User: The target is a SnoaL-like domain-containing protein from Micrococcaceae.

Target sequence: MTAETTTAARGVDADVEAIRRLTHEYSWAVDNARLDDIVALFAEDAEWDVTAFGMEVVRGTEAIRAFYTGLIENTTHRCHLALNHRIDVDGDTAAATVYIHAFVTTGDGRRDESLGYYADSYVRTSQGWKFQRRAAYPLLPAPPAPV

Starting nanobody: EVQLLESGGGLVQAGDSLRLSCAASGRTDGISLMGWFRQAPGKEREFVAAINWILGWKYYADSVKGRFTISRDNAKNTVYLQMNSLKPEDTAIYYCAANAGRFSVLPSREGIYDYWGQGTQVTVSS

Folding the sequences together gives this model.
């Protein structure tokens, strides 16, 4: 049936736009310290994988909330620029690579900048698309090992 | 094996300040998180504050936010708890605790801490 194929193709375009918007909502919510909004963007069993930065994987709603509570309480200014999206939708799941350019000012006034990318997976829920997993990777050389 | 030694406790009056210290010794190269818990008479031990070694992030229980400050010195093996505007309700034995290995983002949970000090008494009189 051609109608079913046409509906699927139009659904994919709408899904790509919804996912791009989801990643922009993440940046906005994080930058503006909207903790409940941040957490709502993740599925209940989602993973926030920060192991490339020496931390354990952050699993589930409670741990994700704790991570962003830590970020918000330990920074005074945040700016996350999500760019160069490559989004692939497959039915009710999707994946993306997203460049991230982020700036923070820490509580002691130090300015930090990072340039990296996210490797994302997403799931469609009754409330819309949500992060199922987000993994962060640096694009700059790794910092020197601690001595 | 890591050993933790608290110091700085004592008897003070409400409104006073105290600074607690916790020095870590032994195999300290794996410490990723150090923090403070306290236990008042007849109560369960509760989280007070923590600082992680990887991000430099500081965490506080709601009951002490704005009054207590956790910090570490340049040596990396010592943490401090500056306690200002002390109240009688802050009376407790204060324990230092440390986690070795990968950092956990839930520092308020006792079960993530591998090493504990013997505690130092803080008494705040009205």
């Amino acid at each position: 049936m051609t109608a079913e194929t046409t509906t699927a193709a139009r659904g994919v375009d709408a899904d790509v736009e919804a996912i791009r918007r989801l990643t922009h909502e993440y940046s906005w919510a994080v930058d503006n310290a909207r903790l409940d909004d941040i957490v709502a963007l993740f599925a209940e069993d989602a993973e926030w994988d920060v192991t490339a930065f020496g931390m354990e994987v952050v699993r589930g709603t409670e741990a994700i909330r704790a991570f962003y509570t830590g970020l918000i309480e330990n920074t005074t200014h945040r700016c996350h620029l999500a760019l160069n999206h490559r989004i692939d939708v497959d039915g009710d799941t999707a994946a993306a690579t997203v460049y991230i350019h982020a700036f923070v000012t820490t509580g002691d006034g130090r300015r930090d900048e990072s340039l990296g990318y996210y490797a994302d997976s997403y799931v469609r829920t009754s409330q819309g698309w949500k992060f199922q997993r987000r993994a962060a990777y640096p694009l700059l050389p790794a910092p020197p090992a601690p001595v | 094996e890591v050993q933790l030694l608290e110091s700085g406790g004592g008897l003070v009056q409400a409104g006073d300040s105290l600074r607690l210290s916790c020095a870590a010794s032994g195999r300290t190269d794996g410490i990723s998180l150090m923090g403070w818990f306290r236990q008042a008479p007849g109560k369960e031990r509760e989280f007070v504050a923590a600082i992680n070694w990887i991000l430099g992030w500081k965490y506080y229980a709601d009951s002490v936010k704005g009054r207590f400050t956790i910090s570490r010195d340049n040596a990396k093996n010592t943490v401090y708890l500056q306690m200002n505007s002390l109240k009688p309700e802050d009376t407790a034995i204060y324990y230092c605790a440390a986690n070795a290995g990968r950092f956990s983002v839930l520092p308020s949970r006792e079960g993530i801490y591998d090493y504990w000090g013997q505690g130092t008494q803080v008494t705040v009189s009205s």

Reply: All structures and binding changes discussed here are computed predictions, not laboratory measurements.

User: Numbering each chain sequentially, what does mutating the nanobody's leucine 55 to tyrosine do?

Reply: It is predicted to diminish binding. This CDR2 mutation adds an aromatic ring, but neither version docks convincingly, so contacts cannot explain the result. The starting design remains the incumbent.

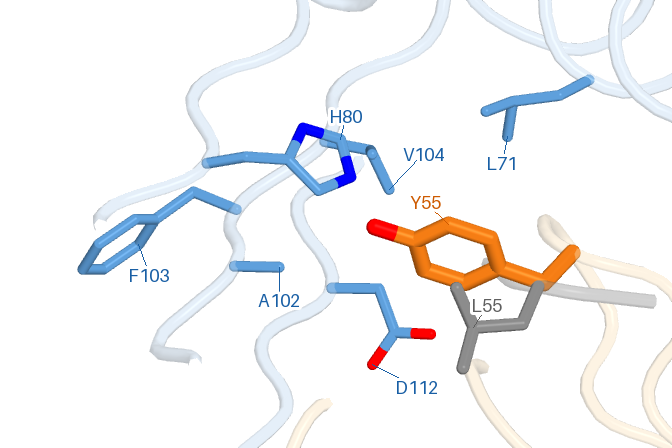
Leucine 55 to tyrosine near target Leu71, His80 and Val104, with the old binder overlaid on the new pose (old side chain gray, new orange, target blue). Dashes in these pictures mark polar contacts in a single prediction; the text goes by what most predictions agree on, which may be fewer bonds.

User: What about phenylalanine 103 to tyrosine with serine 104 to tyrosine?

Reply: The predicted effect is negative. CDR3 gains a hydroxyl at one position and bulk at the next, with no reliable placement to show which matters.

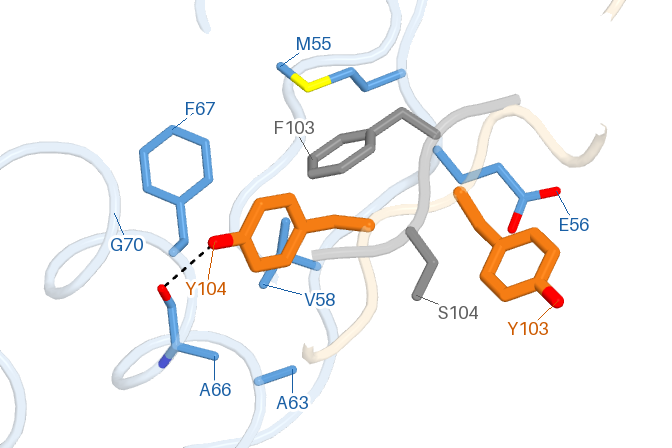
Phenylalanine 103 to tyrosine and serine 104 to tyrosine, with target Met55, Glu56 and Phe67.

User: And serine 104 to glutamate?

Reply: This too is predicted to diminish binding. It adds a negative charge to CDR3, but what that charge faces is uncertain.

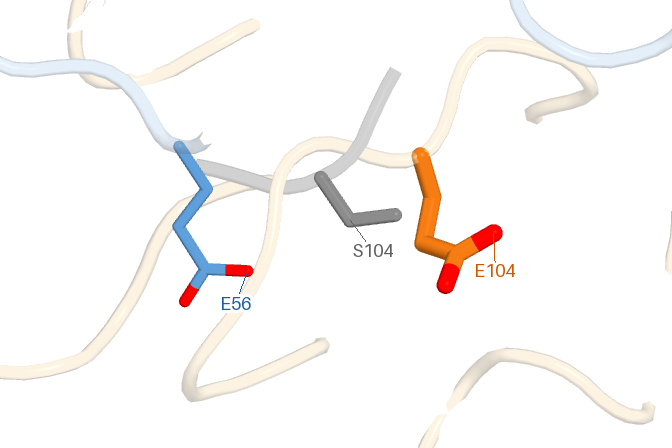
Serine 104 to glutamate, with target Glu56.

User: How does arginine 102 to glycine fare?

Reply: Its predicted effect is negative. Glycine removes a positive charge and may loosen CDR3, though the docking is too uncertain to confirm a cause.

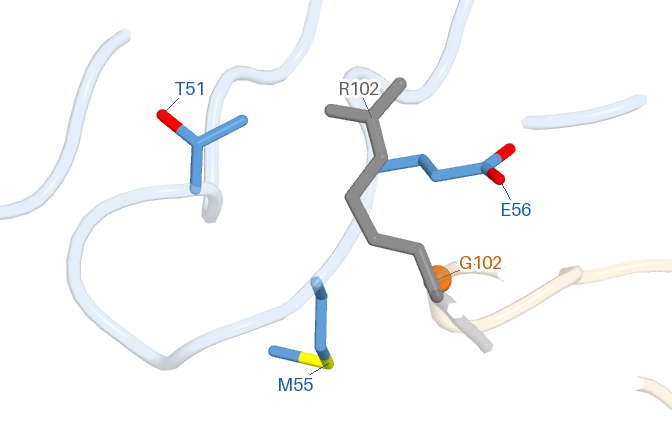
Arginine 102 to glycine, with target Thr51, Met55 and Glu56.

User: What about valine 105 to lysine?

Reply: The mutation is predicted to diminish binding. A compact hydrophobic side chain in CDR3 becomes long and charged, again without dependable contacts to interpret.

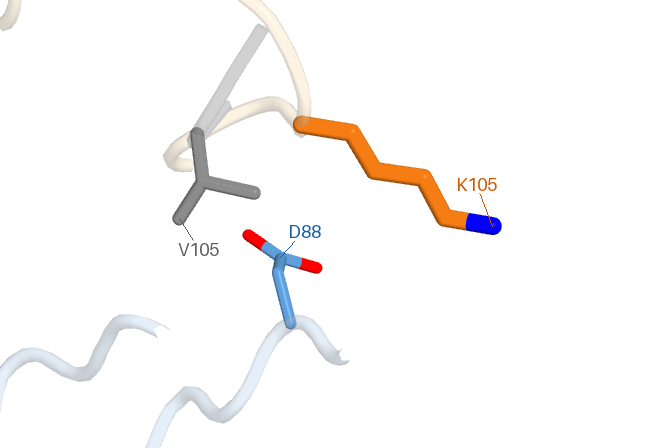
Valine 105 to lysine near target Asp88, with the old binder overlaid on the new pose.

User: And phenylalanine 103 to aspartate?

Reply: Here the predicted effect is negative. A small acid replaces an aromatic ring, and the nanobody's placement stays unresolved.

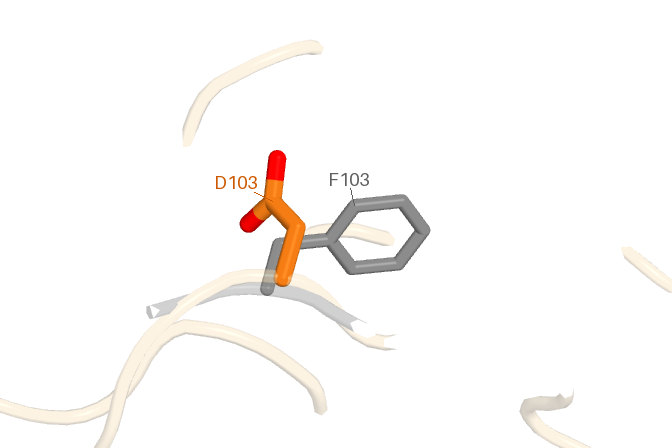
Phenylalanine 103 to aspartate, with the old binder overlaid on the new pose and no target residue near enough to draw.

User: What if a trial combines leucine 55 to tyrosine and phenylalanine 103 to tyrosine?

Reply: The pair is predicted to diminish binding. Tyrosines in both loops yield no trustworthy interface to explain why. The starting design is still the incumbent.

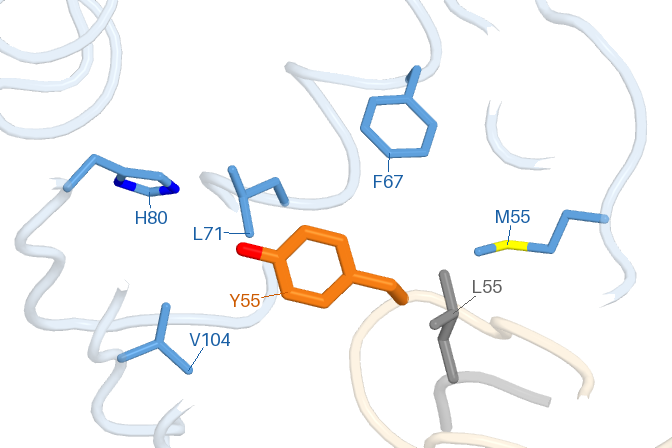
Leucine 55 to tyrosine, with target Met55, Phe67 and Leu71.

User: What does asparagine 99 to lysine do?

Reply: It is predicted to boost binding. The nanobody now has a credible pose, in which Lys99 of CDR3 forms a salt bridge with target Glu56. Lysine offers reach and a positive charge that asparagine lacks, which plausibly anchors the loop. This design becomes the incumbent.

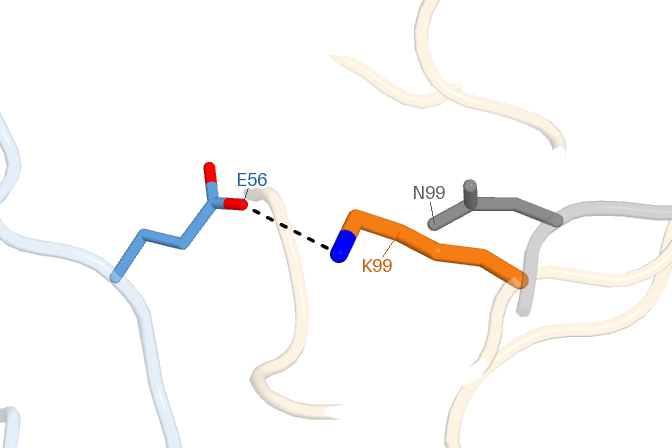
Asparagine 99 to lysine, with target Glu56.

User: How about serine 104 to asparagine with leucine 106 to arginine?

Reply: The predicted effect is strongly negative. In the incumbent's CDR3, Ser104 only grazes target Glu56, while Leu106 rests against Ala63 and Ala66 on a target helix. The variant no longer docks reliably. A charged arginine probably suits those small nonpolar residues poorly, though the trial does not separate the mutations. Neither is kept.

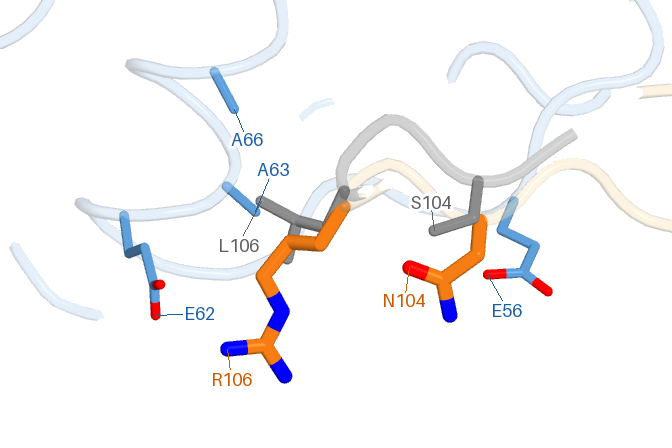
Serine 104 to asparagine and leucine 106 to arginine, overlaid on the earlier pose near target Glu56, Ala63 and Ala66.

User: And tryptophan 53 to leucine with leucine 106 to tyrosine?

Reply: Together they are predicted to boost binding. Position 53 in CDR2 makes no consistent target contact before or after. Tyr106 keeps leucine's contact with target Ala63 but not Ala66, and the nanobody's Arg109 loses its salt bridge to target Glu62. These contacts do not explain the gain, and neither mutation can be credited alone. Both enter the incumbent.

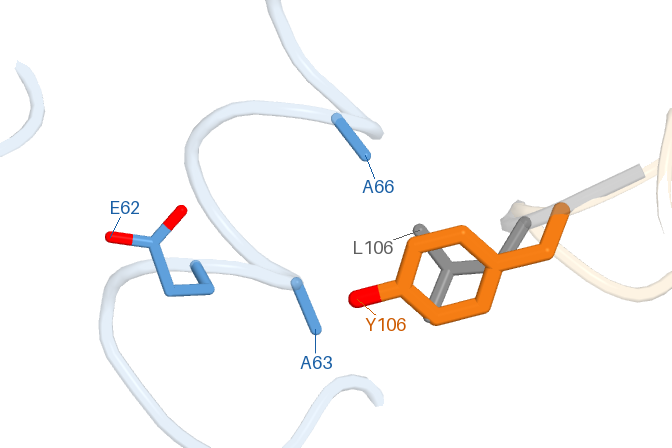
Leucine 106 to tyrosine, with target Glu62, Ala63 and Ala66.

User: What about arginine 102 to leucine with tyrosine 106 to arginine?

Reply: This pair is predicted to diminish binding sharply. The incumbent's Arg102 lies against target Thr51, Gly54, Met55 and Glu56, and its Tyr106 against Ala63, whereas the variant has no dependable placement. Arginine at 106 again accompanies a large drop, but losing Arg102's broad contact could matter as much. The incumbent stands.

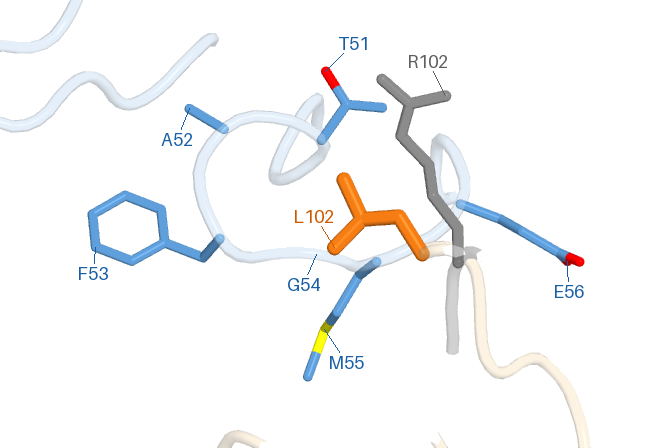
Arginine 102 to leucine, overlaid on the earlier pose near target Thr51, Gly54, Met55 and Glu56.

User: How does glycine 56 to arginine fare?

Reply: The predicted effect is positive. Gly56 in CDR2 merely brushes target Asn74, while Arg56 lies against Arg110 on a target strand. That brings like charges close, but arginines can stack their flat guanidinium groups, and the added contact may outweigh the repulsion. The mutation is kept.

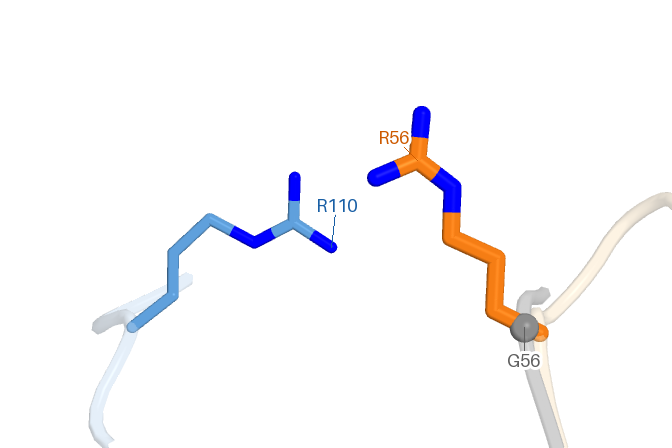
Glycine 56 to arginine, with target Arg110.

User: And leucine 55 to phenylalanine with phenylalanine 103 to leucine?

Reply: The combination is predicted to boost binding. Where Leu55 hardly reaches target Met55, Phe55 nestles against both Phe53 and Met55, a hydrophobic patch that should suit a ring. Leu103 preserves Phe103's backbone hydrogen bonds to target Gly54 and Glu56 and its contact with Met55. The nanobody's Val105 also picks up target Val58, and its Tyr106 picks up Ala66. Fuller packing may explain the gain, though either mutation could contribute. Both carry forward.

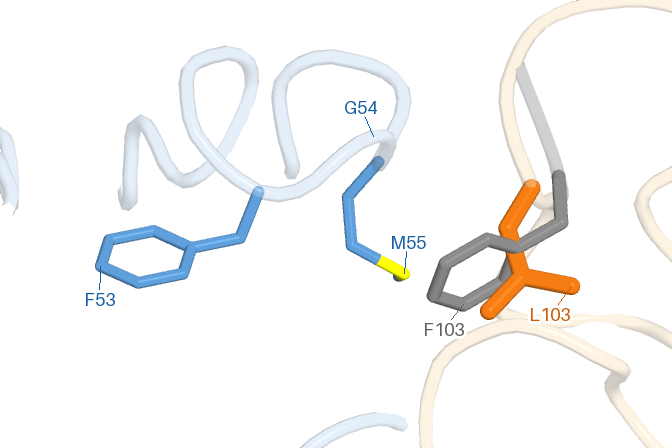
Phenylalanine 103 to leucine, with target Phe53, Gly54 and Met55.

User: What about leucine 103 to phenylalanine with tyrosine 106 to leucine?

Reply: The predicted effect is negative, and large. Position 103 keeps its contacts. Tyr106, however, hydrogen-bonds to the backbone of target Ala63 and sits against Ala63 and Ala66, while Leu106 only skims Ala66. Lost contact with that helix seems the likelier cause, although extra bulk at 103 may add to it. The incumbent is unchanged.

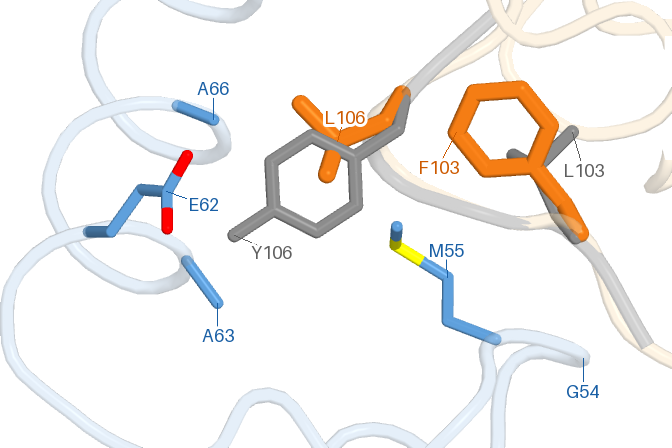
Leucine 103 to phenylalanine and tyrosine 106 to leucine, with target Gly54, Met55, Ala63 and Ala66.

User: What does leucine 103 to alanine do?

Reply: It is predicted to boost binding. Like leucine, Ala103 touches target Met55 and pairs its backbone with those of Gly54 and Glu56, so these bonds need no large side chain. The nanobody's Phe55 gains target Phe67, while its Val105 loses Met55 and Val58. A smaller residue may let the loops settle more favorably. The mutation joins the incumbent.

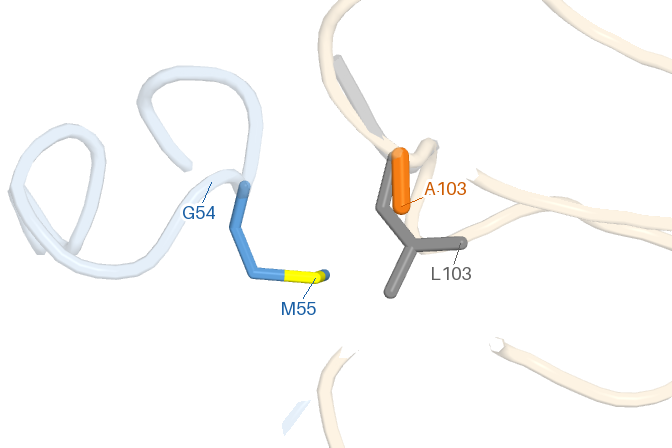
Leucine 103 to alanine, with target Gly54 and Met55.

User: Which design is best overall?

Reply: The present incumbent, whose mutations together are predicted to boost binding greatly over the start. It carries Leu53, Phe55, Arg56, Lys99, Ala103 and Tyr106, and its interface is modelled with confidence.

Its sequence: EVQLLESGGGLVQAGDSLRLSCAASGRTDGISLMGWFRQAPGKEREFVAAINLIFRWKYYADSVKGRFTISRDNAKNTVYLQMNSLKPEDTAIYYCAAKAGRASVYPSREGIYDYWGQGTQVTVSS

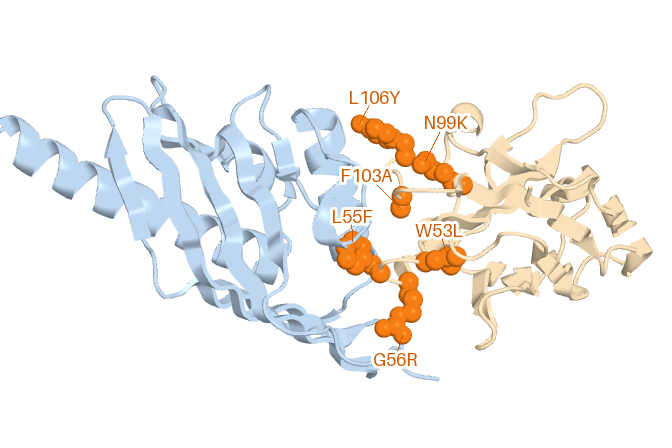
The whole final complex, with the target pale blue, the nanobody pale orange and side chains that differ from the start as orange spheres.

User: What does this target want from a binder?

Reply: The predictions favor a CDR3 that grips the target loop from Gly54 to Glu56. That means a positive Lys99 opposite Glu56, a long Arg102 lying along the loop, and a small Ala103 bonding through its backbone. Against the target helix, they favor hydrophobic Val105 on Ala63, Ala66 and Phe67, and Tyr106 for both packing and a hydrogen bond. The nanobody's Arg109 also pairs with target Glu62 again in the final model.

In CDR2, they favor aromatic Phe55 against target Phe53, Met55 and Phe67, and Arg56 against target Arg110. Unmutated neighbors complete the interface: Ile54 meets target Gly54, Trp57 covers Phe67, Gly70, Leu71 and Asn74, and Lys58 makes a backbone hydrogen bond to Asn74.

The predictions argue against arginine at 106, trading Tyr106 back to leucine, and removing Arg102, with the caution that every large loss comes from paired mutations.